# Designing a nanobody against a putative phage protein, one mutation at a time

The target is a putative bacteriophage protein from the Terrabacteria group of bacteria, and the stretch used here may be only one domain of it. The binder is a nanobody, a single antibody domain that binds mainly through three loops, CDR1 to CDR3.

Target sequence: MADRPIPTIGRNVHFQTYGTPGGEFPSQTCAAIITHVYPDDEPDKGDMVDLKVIYRNGDSYKTFVNRADEPTPGCWNWPPRV

Starting nanobody: QVQLVQSGGGLVQAGGSLRLSCAASVRGSRVSDMGWYRQAPGKQRELVADINYRGSTAYADSGKGRFTISRDNAKNTVYLQMNRLKPEDTAVYYCHADLVSKKAGGAWGQGTQVTVSS

Computed backbone of the complex, before any changes:
């Protein structure tokens, strides 16, 4: 059983919004859908994808988004399994 | 390292127009998404508009129909055209840019004051 998730187009993931630099307003988790997957040809790219990010009041399309292991502003992450 | 240098802004009467510019100077990296945020005194910094590398745009409701974001990828520069300005648009405006090789937060410009008098 493979336990190494691979990003593919159409997968539901989380995107972390930008908070303020001083932390007055925190980063927030948004639902997102992978719309493109980039080749993993460099060690520091971190499973780079494009996303459709779904906000409460609209959508945004982000490009060249790297994965982080934990929720990180400006990155995507796999949702925790419950 | 990346530097974002903003220009434009200033004082304008209600109904007027301003154009903000923000140029990113980067070394060894590619700028991905760019955007404009604003912060009025005592309020949270809020998104005004963003534009991804491929030109897809999103706008906050407060400026929809009045503001236009655009970019020039060759210059790593993002623009915000603001028309029919209202006193409620008074704020410090910040540009933001994501870098392809950076994971957290991207980079922020220094801010520029926009003041709309009634």
């Amino acid at each position: 059983m493979a336990d190494r998730p691979i990003p593919t187009i159409g997968r539901n993931v989380h995107f972390q919004t930008y908070g303020t630099p001083g932390g007055e307003f925190p980063s927030q988790t948004c639902a997102a859908i992978i719309t493109h997957v980039y080749p993993d040809d460099e060690p520091d790219k971190g499973d780079m994808v494009d996303l459709k990010v779904i906000y409460r009041n609209g959508d945004s399309y982000k490009t060249f988004v790297n994965r982080a292991d934990e929720p990180t502003p400006g990155c995507w992450n796999w949702p925790p399994r419950v | 390292q990346v530097q974002l240098v903003q220009s434009g802004g200033g004082l304008v009467q209600a109904g007027g127009s301003l154009r903000l510019s923000c140029a990113a100077s980067v070394r060894g990296s590619r700028v991905s998404d760019m955007g404009w945020y604003r912060q009025a005194p005592g309020k949270q910094r809020e998104l005004v508009a963003d534009i991804n590398y491929r030109g897809s745009t999103a706008y906050a409701d407060s400026g929809k129909g009045r503001f236009t974001i655009s970019r020039d990828n060759a210059k790593n520069t993002v623009y915000l055209q603001m028309n029919r300005l209202k006193p409620e648009d008074t704020a410090v405006y910040y540009c933001h840019a994501d870098l392809v090789s950076k994971k957290a937060g991207g980079a922020w410009g220094q801010g520029t004051q926009v003041t709309v008098s009634s």

Residues are numbered sequentially along each chain, not by an antibody scheme.

The site combines a strand running from target G58 to K62 with nearby loops. It offers a positive charge (K62), polar groups (S60, T63, N66) and many aromatic rings (Y18, F25, Y38, Y61, F64). In the starting design, binder D33 and D98 both paired with K62, D50 and N52 hydrogen-bonded along the strand, and Y53 and V100 covered F64.

All of this is computed: the structures are predictions, and each mutant was judged on its predicted interface, not in a lab. Each one is compared with the parent, the best design so far.

## D to V at position 33, D to Y at position 98

Binder D33, in CDR1, formed a salt bridge with target K62 and hydrogen bonds to T63. D98, in CDR3, also paired with K62 and hydrogen-bonded to Y18. From what the model says, this double mutant likely diminished binding, so the parent stayed. Neither new side chain was placed with confidence. Both mutations removed a negative charge facing a lysine, which probably hurt, though their shares can't be separated.

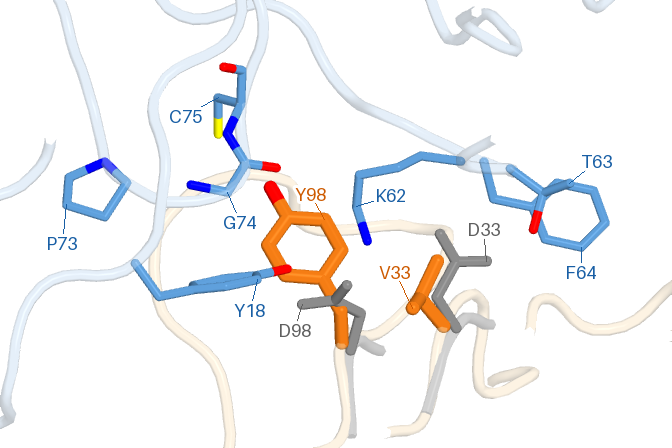
Mutations D33V and D98Y laid onto the parent's pose, with the old side chains gray, the new ones orange and target residues, including Y18, K62 and T63, blue. Here and below, any dashes link polar atoms that lie close in one sampled model; some don't hold up in repeat predictions, and the text doesn't count them.

## D to N at position 33, N to G at position 52, D to R at position 98

The same two aspartates changed again, along with N52 in CDR2, which hydrogen-bonded to the backbone of target Y61 and packed against T63. The predicted change in binding was a decrease, and the parent was kept. The model gave no trustworthy placement for the three new residues. Arginine at 98 would put a positive charge near K62, a likely source of repulsion, but the mutations came as a set.

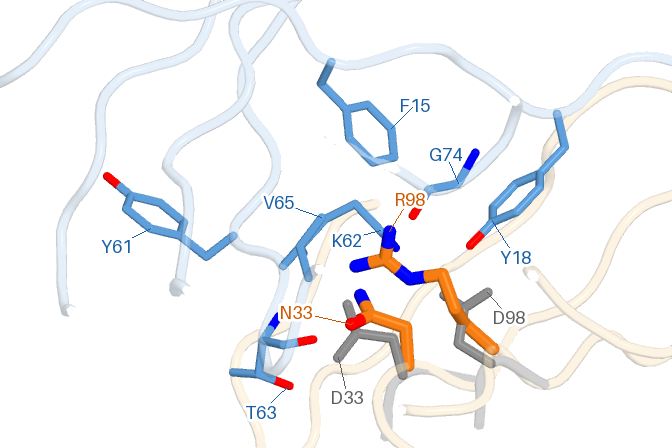
Mutations D33N and D98R laid onto the parent's pose, near target residues Y18, Y61, K62 and T63.

## D to Q at position 33, Y to R at position 53

Here D33 changed together with Y53, a CDR2 tyrosine lying against target F64. For this pair, the model expected binding to fall, and neither mutation was carried forward. The new contacts could not be read reliably. Glutamine has no charge to offer K62, and arginine has no aromatic ring to offer F64; either loss may have contributed.

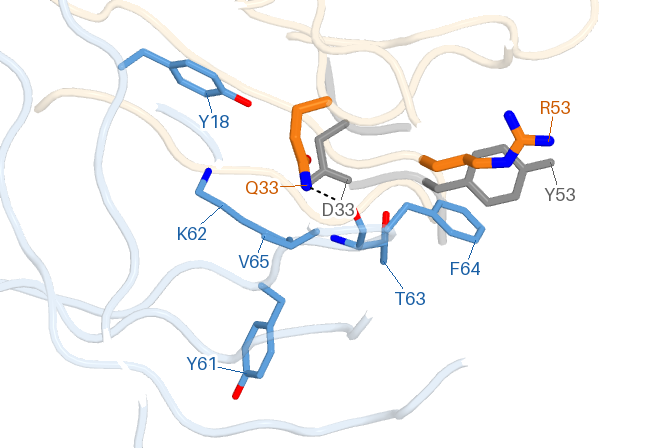
Mutations D33Q and Y53R, near target residues K62, T63 and F64.

## D to Y at position 33, D to E at position 50, K to L at position 102

D50, in CDR2, hydrogen-bonded to target S60, while K102, in CDR3, only brushed N66. D33 held its usual place by K62 and T63. From what the model says, the triple mutant likely diminished binding, and the parent remained. Its interface was not predicted clearly. Tyrosine gave up the charge facing K62, a plausible cost, but the other two changes may have mattered as well.

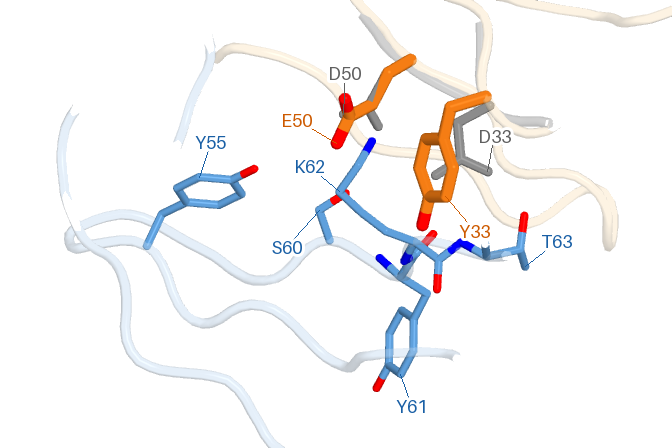
Mutations D33Y and D50E laid onto the parent's pose, near target residues S60, K62 and T63.

## Y to N at position 53

This mutant tested position 53 alone, replacing the tyrosine that packed against target F64. The predicted change in binding was a decrease, so Y53 stayed. Asparagine's own contacts were uncertain, but it is small and polar, and probably covers a phenylalanine poorly.

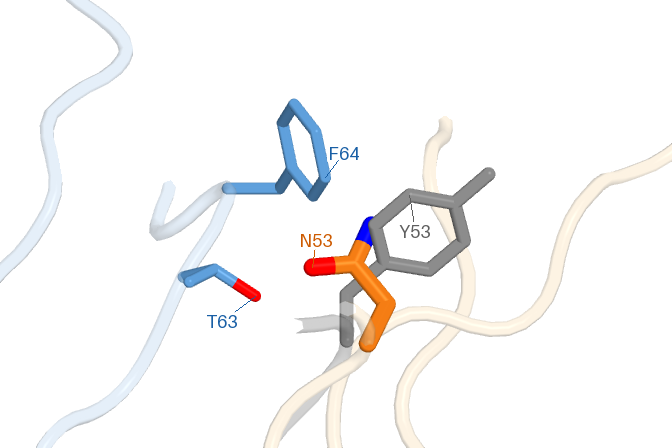
Mutation Y53N, near target residues T63 and F64.

## D to F at position 33

Another single change, this one removed the aspartate that bridged to target K62 and hydrogen-bonded to T63. The model expected binding to fall, and the parent was retained. Phenylalanine found no dependable position. It has neither a charge for K62 nor a side-chain hydrogen bond for T63, which likely explains the loss.

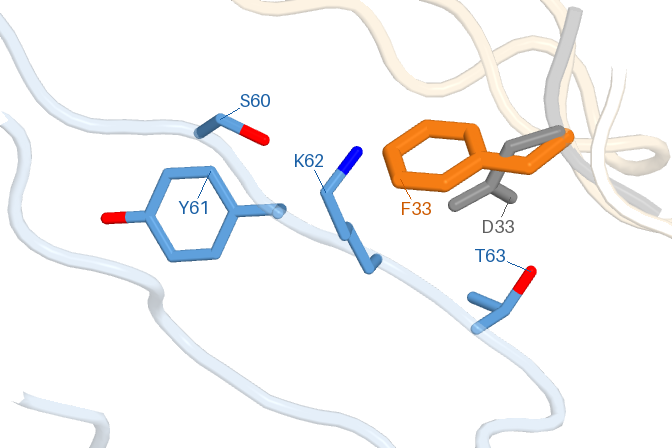
Mutation D33F, near target residues S60, Y61, K62 and T63.

## N to V at position 52, A to M at position 104

N52 hydrogen-bonded to the backbone of target Y61 and packed against T63. A104, in CDR3, sat loosely near T72, P73 and C75. From what the model says, the double mutant likely diminished binding, and both mutations were dropped. The pose was unclear at both positions. Valine's side chain cannot hydrogen-bond, so the lost link to Y61 may be part of the answer; the larger methionine may be another.

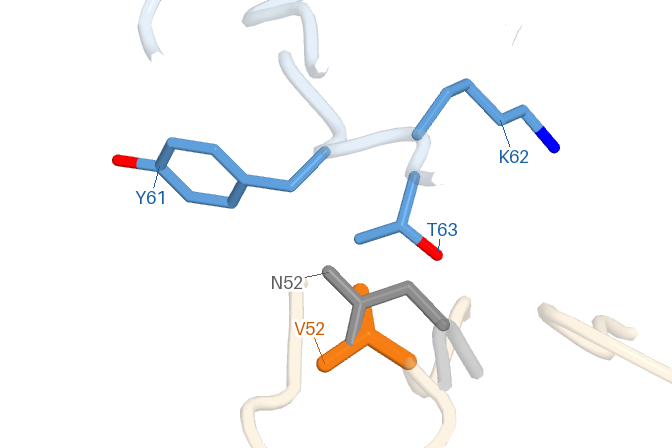
Mutation N52V, near target residues Y61, K62 and T63.

## D to Y at position 33, A to V at position 104

Tyrosine returned at position 33, in place of the aspartate paired with target K62, this time with a slightly larger residue at the loosely touching position 104. The predicted change in binding was a decrease, and the parent stood. No firm contacts emerged for either residue. The missing negative charge is again a reasonable suspect, but valine's part is unknown.

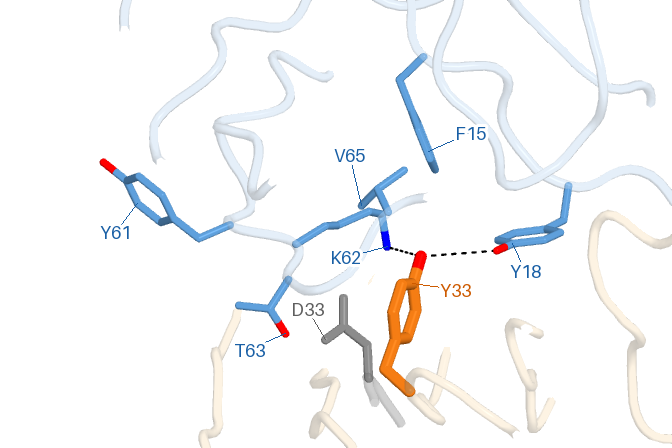
Mutation D33Y, near target residues Y18, Y61, K62 and T63.

## D to Q at position 50, N to E at position 52, R to H at position 54

All three residues sit in CDR2. D50 bonded to target S60, N52 to the backbone of Y61, and R54 both hydrogen-bonded to Y38 and formed a salt bridge with the target's own D50. For this mutant, the model expected binding to fall, and the parent was unchanged. The replacements had no well-defined contacts. Histidine is a weaker partner for an acid than arginine, one possible factor among three.

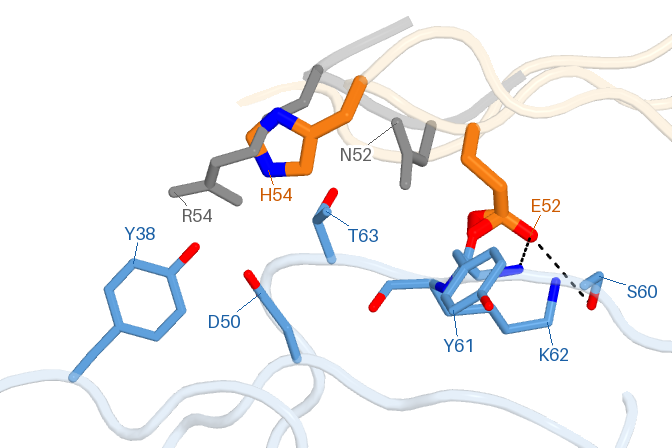
Mutations N52E and R54H, near target residues Y38, D50, Y61 and T63.

## D to E at position 33, R to H at position 54, V to I at position 100

Glutamate kept the negative charge at position 33 but on a longer side chain. Histidine again replaced the arginine facing target Y38 and D50, and isoleucine replaced V100, which packed against F64. From what the model says, this mutant likely diminished binding, and nothing was carried forward. The new interface stayed unresolved. Keeping the charge at 33 did not rescue the set, and the contacts don't show which change was responsible.

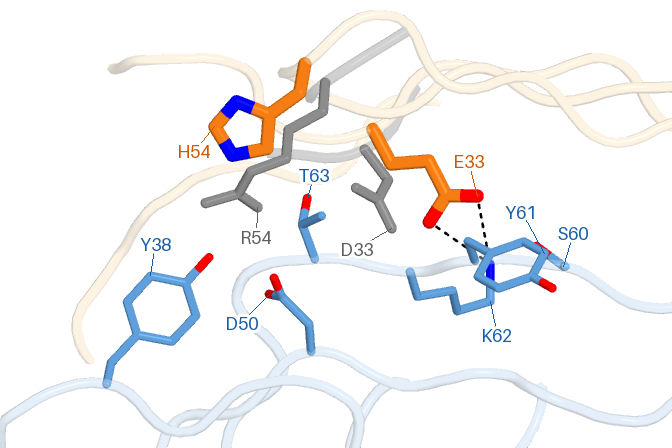
Mutations D33E and R54H, near target residues Y38, D50, K62 and T63.

## S to M at position 32, A to L at position 104

S32, in CDR1, lightly touched target T63 and F64, and A104 lay near T72, P73 and C75. The predicted change in binding was a decrease, so both small residues stayed. The model was unsure where the new side chains went. Both were much bulkier, and crowding is a possible cause.

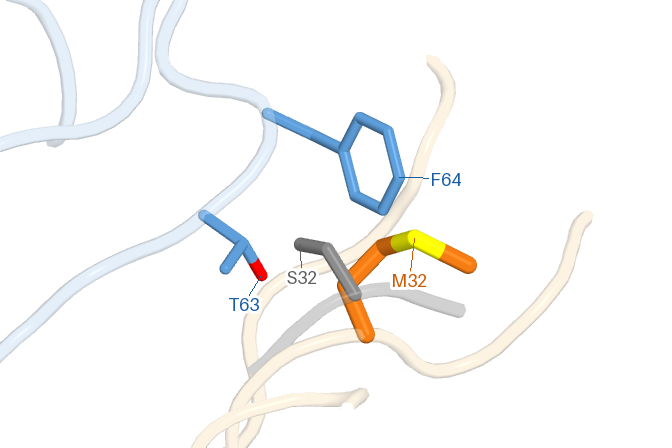
Mutation S32M, near target residues T63 and F64.

## K to R at position 102

K102 made only a glancing contact with target N66. With arginine there, the model expected binding to hold, and the parent was kept. The contact was just as slight as before, which fits a swap of one long, positive side chain for another.

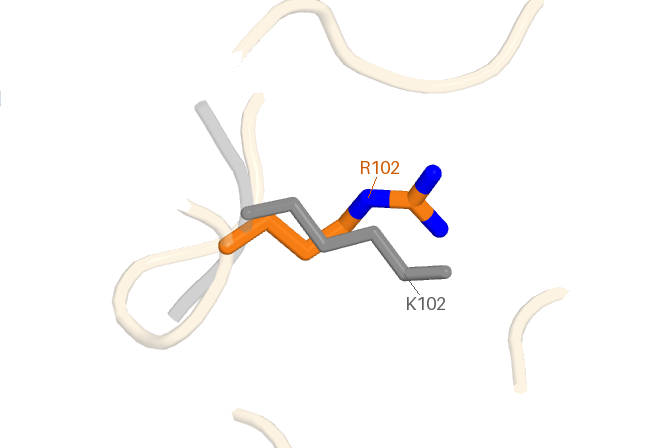
Mutation K102R, with no target residue close enough to be drawn.

## K to R at position 103

The neighboring lysine loosely approached target N66, R67 and C75. From what the model says, arginine here likely had no effect on binding, and K103 stayed. The new residue held no lasting contact with the target, so little was lost with the old one.

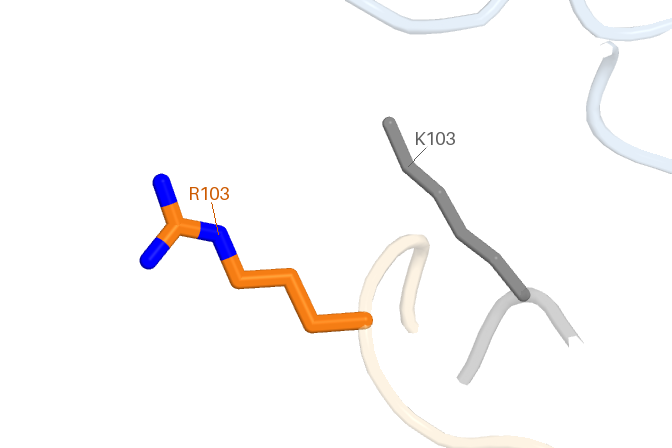
Mutation K103R, with the old binder laid onto the new pose and no target residue close enough to be drawn.

## Y to W at position 53, K to S at position 103

Y53 packed against target F64, and K103 touched its surroundings only lightly. The predicted change in binding was none, and the parent stood. The detailed contacts were uncertain, but tryptophan preserves an aromatic ring beside F64, which may be why this pair held level.

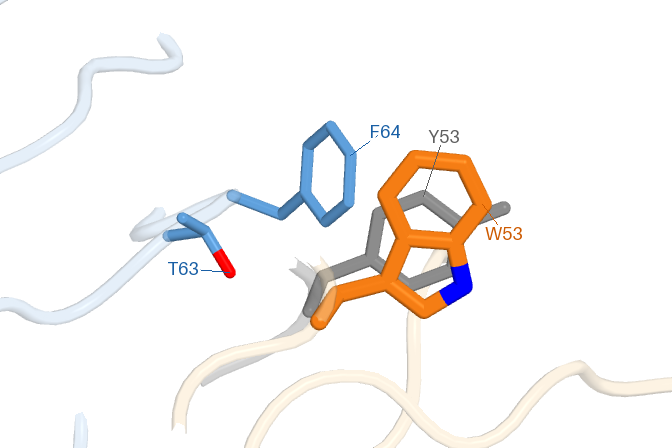
Mutation Y53W, near target residues T63 and F64.

## R to Y at position 54, S to L at position 56

R54 hydrogen-bonded to target Y38 and paired with the target's D50, while S56, also in CDR2, barely reached Y61. For this double mutant, the model expected binding to rise, and it became the new parent. Y54 kept the hydrogen bond to Y38 and added packing on T63, while L56 packed against Y61. The extra nonpolar contact probably outweighed the lost salt bridge, though the two mutations were not tested apart.

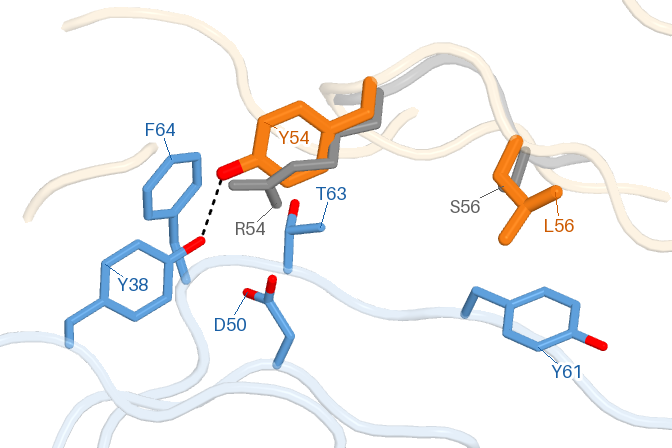
Mutations R54Y and S56L, near target residues Y38, D50, Y61 and T63.

## S to G at position 101

In the new parent, the backbone of S101, in CDR3, hydrogen-bonded to target N66. From what the model says, glycine here likely enhanced binding, and the mutation was carried forward. G101 itself touched M48 and N66 only lightly, but nearby K103 now packed on N66 and hydrogen-bonded to the backbone of R67. Glycine is more flexible than serine and may have let the loop resettle.

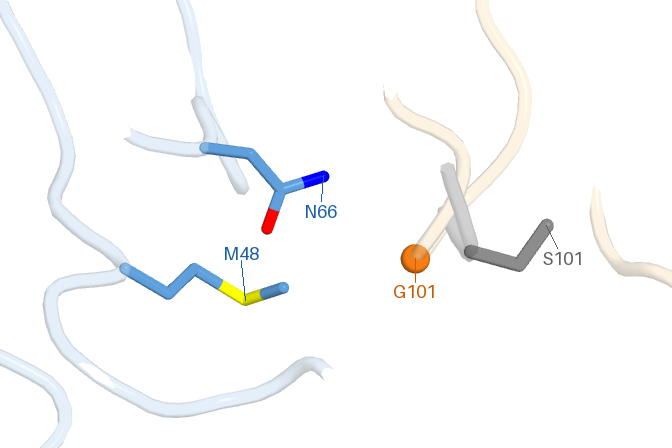
Mutation S101G, near target residues M48 and N66.

## S to A at position 32, Y to F at position 53, G to N at position 106

S32 packed on target F64, Y53 packed on T63 and F64, and G106, in CDR3, had no steady partner. The predicted change in binding was an increase, making this the next parent. F53 kept the packing of Y53, N106 gained contact with Y18, and A32 touched more lightly than serine had. Contacts from R45, E46 and A58 disappeared, so the gain was not uniform. N106's new contact may have helped, but no single mutation can take the credit.

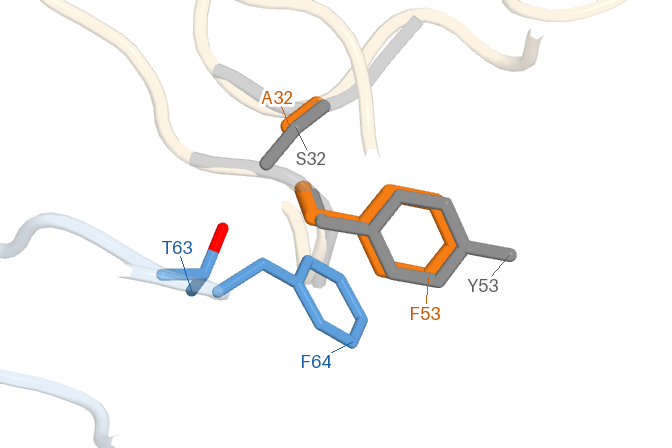
Mutations S32A and Y53F, near target residues T63 and F64.

## T to D at position 57, K to T at position 102

T57, in CDR2, grazed target Y61, and K102 now formed a salt bridge with E42. For this pair, the model expected binding to rise, and both mutations were kept. That is surprising from the direct contacts: D57 still only grazed Y61, and T102 traded the salt bridge for a light touch on N66. Elsewhere, D61 packed on N57 and W108 on G19, but the contacts don't explain why.

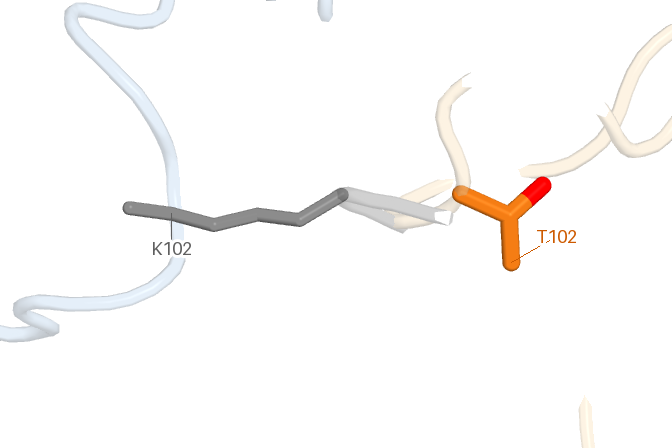
Mutation K102T, with the old binder laid onto the new pose and no target residue close enough to be drawn.

## F to I at position 53, H to V at position 96

F53 packed on target T63 and F64, and H96, in CDR3, packed on Y18. From what the model says, this double mutant likely diminished binding, and by a large margin, so the parent stayed. No convincing pose came out for either residue. Both mutations replaced an aromatic ring facing another ring, a likely but unseparated cause.

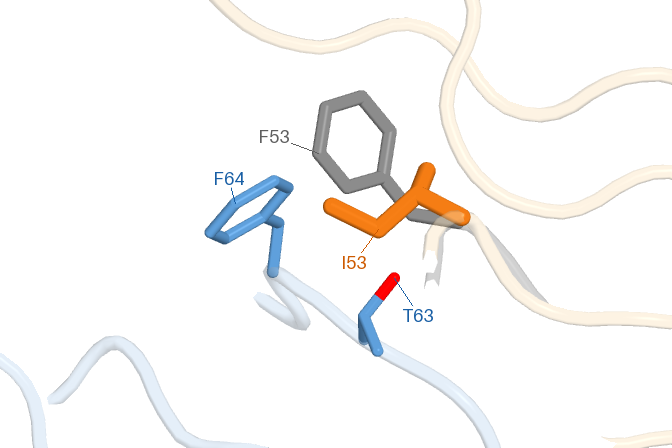
Mutation F53I, near target residues T63 and F64.

## The best design

The best design overall was the parent of that last mutant. It carries R54Y, S56L, S101G, S32A, Y53F, G106N, T57D and K102T, and its binding is predicted to be far better than the starting nanobody's.

Final nanobody: QVQLVQSGGGLVQAGGSLRLSCAASVRGSRVADMGWYRQAPGKQRELVADINFYGLDAYADSGKGRFTISRDNAKNTVYLQMNRLKPEDTAVYYCHADLVGTKAGNAWGQGTQVTVSS

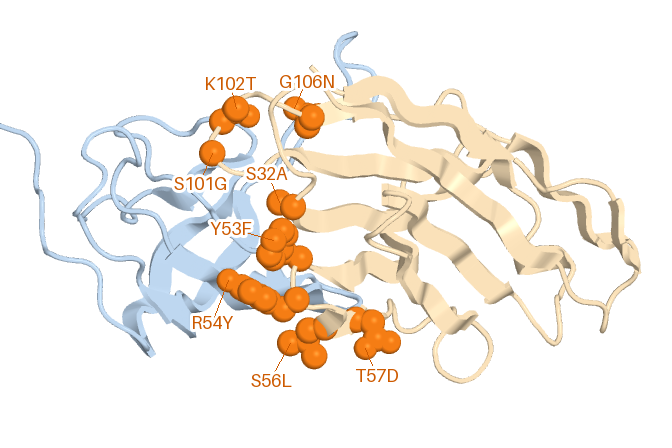
The whole final complex, with the target pale blue, the binder pale orange and the side chains that differ from the start shown as orange spheres.

## What this target wants from a binder

The predictions favor an aspartate at position 33, facing target K62 and T63. Every replacement tried there fell, including phenylalanine alone. Glutamate fell too, in a set, so charge alone may not be enough. D98 also pairs with K62, and D50 and N52 bond along the strand; changes to these three lost each time, but always in company.

Position 53 favors an aromatic side chain against F64. Asparagine alone fell, arginine and isoleucine fell in combinations, tryptophan held level in a pair, and phenylalanine was part of an improved set. H96 may play a similar role against Y18.

Around Y38, T63 and Y61, the predictions favor tyrosine at 54 and leucine at 56, tested only together. Glycine at 101 helped on its own. Asparagine at 106 adds contact with Y18, though its separate effect is unknown.

Positions 102 and 103 look tolerant, since arginine alone changed little at either. What to avoid is clearest at 33 and 53: losing the acid by K62, or putting a small polar residue against F64. Bulkier residues at 104 also look risky, though they were never tested alone.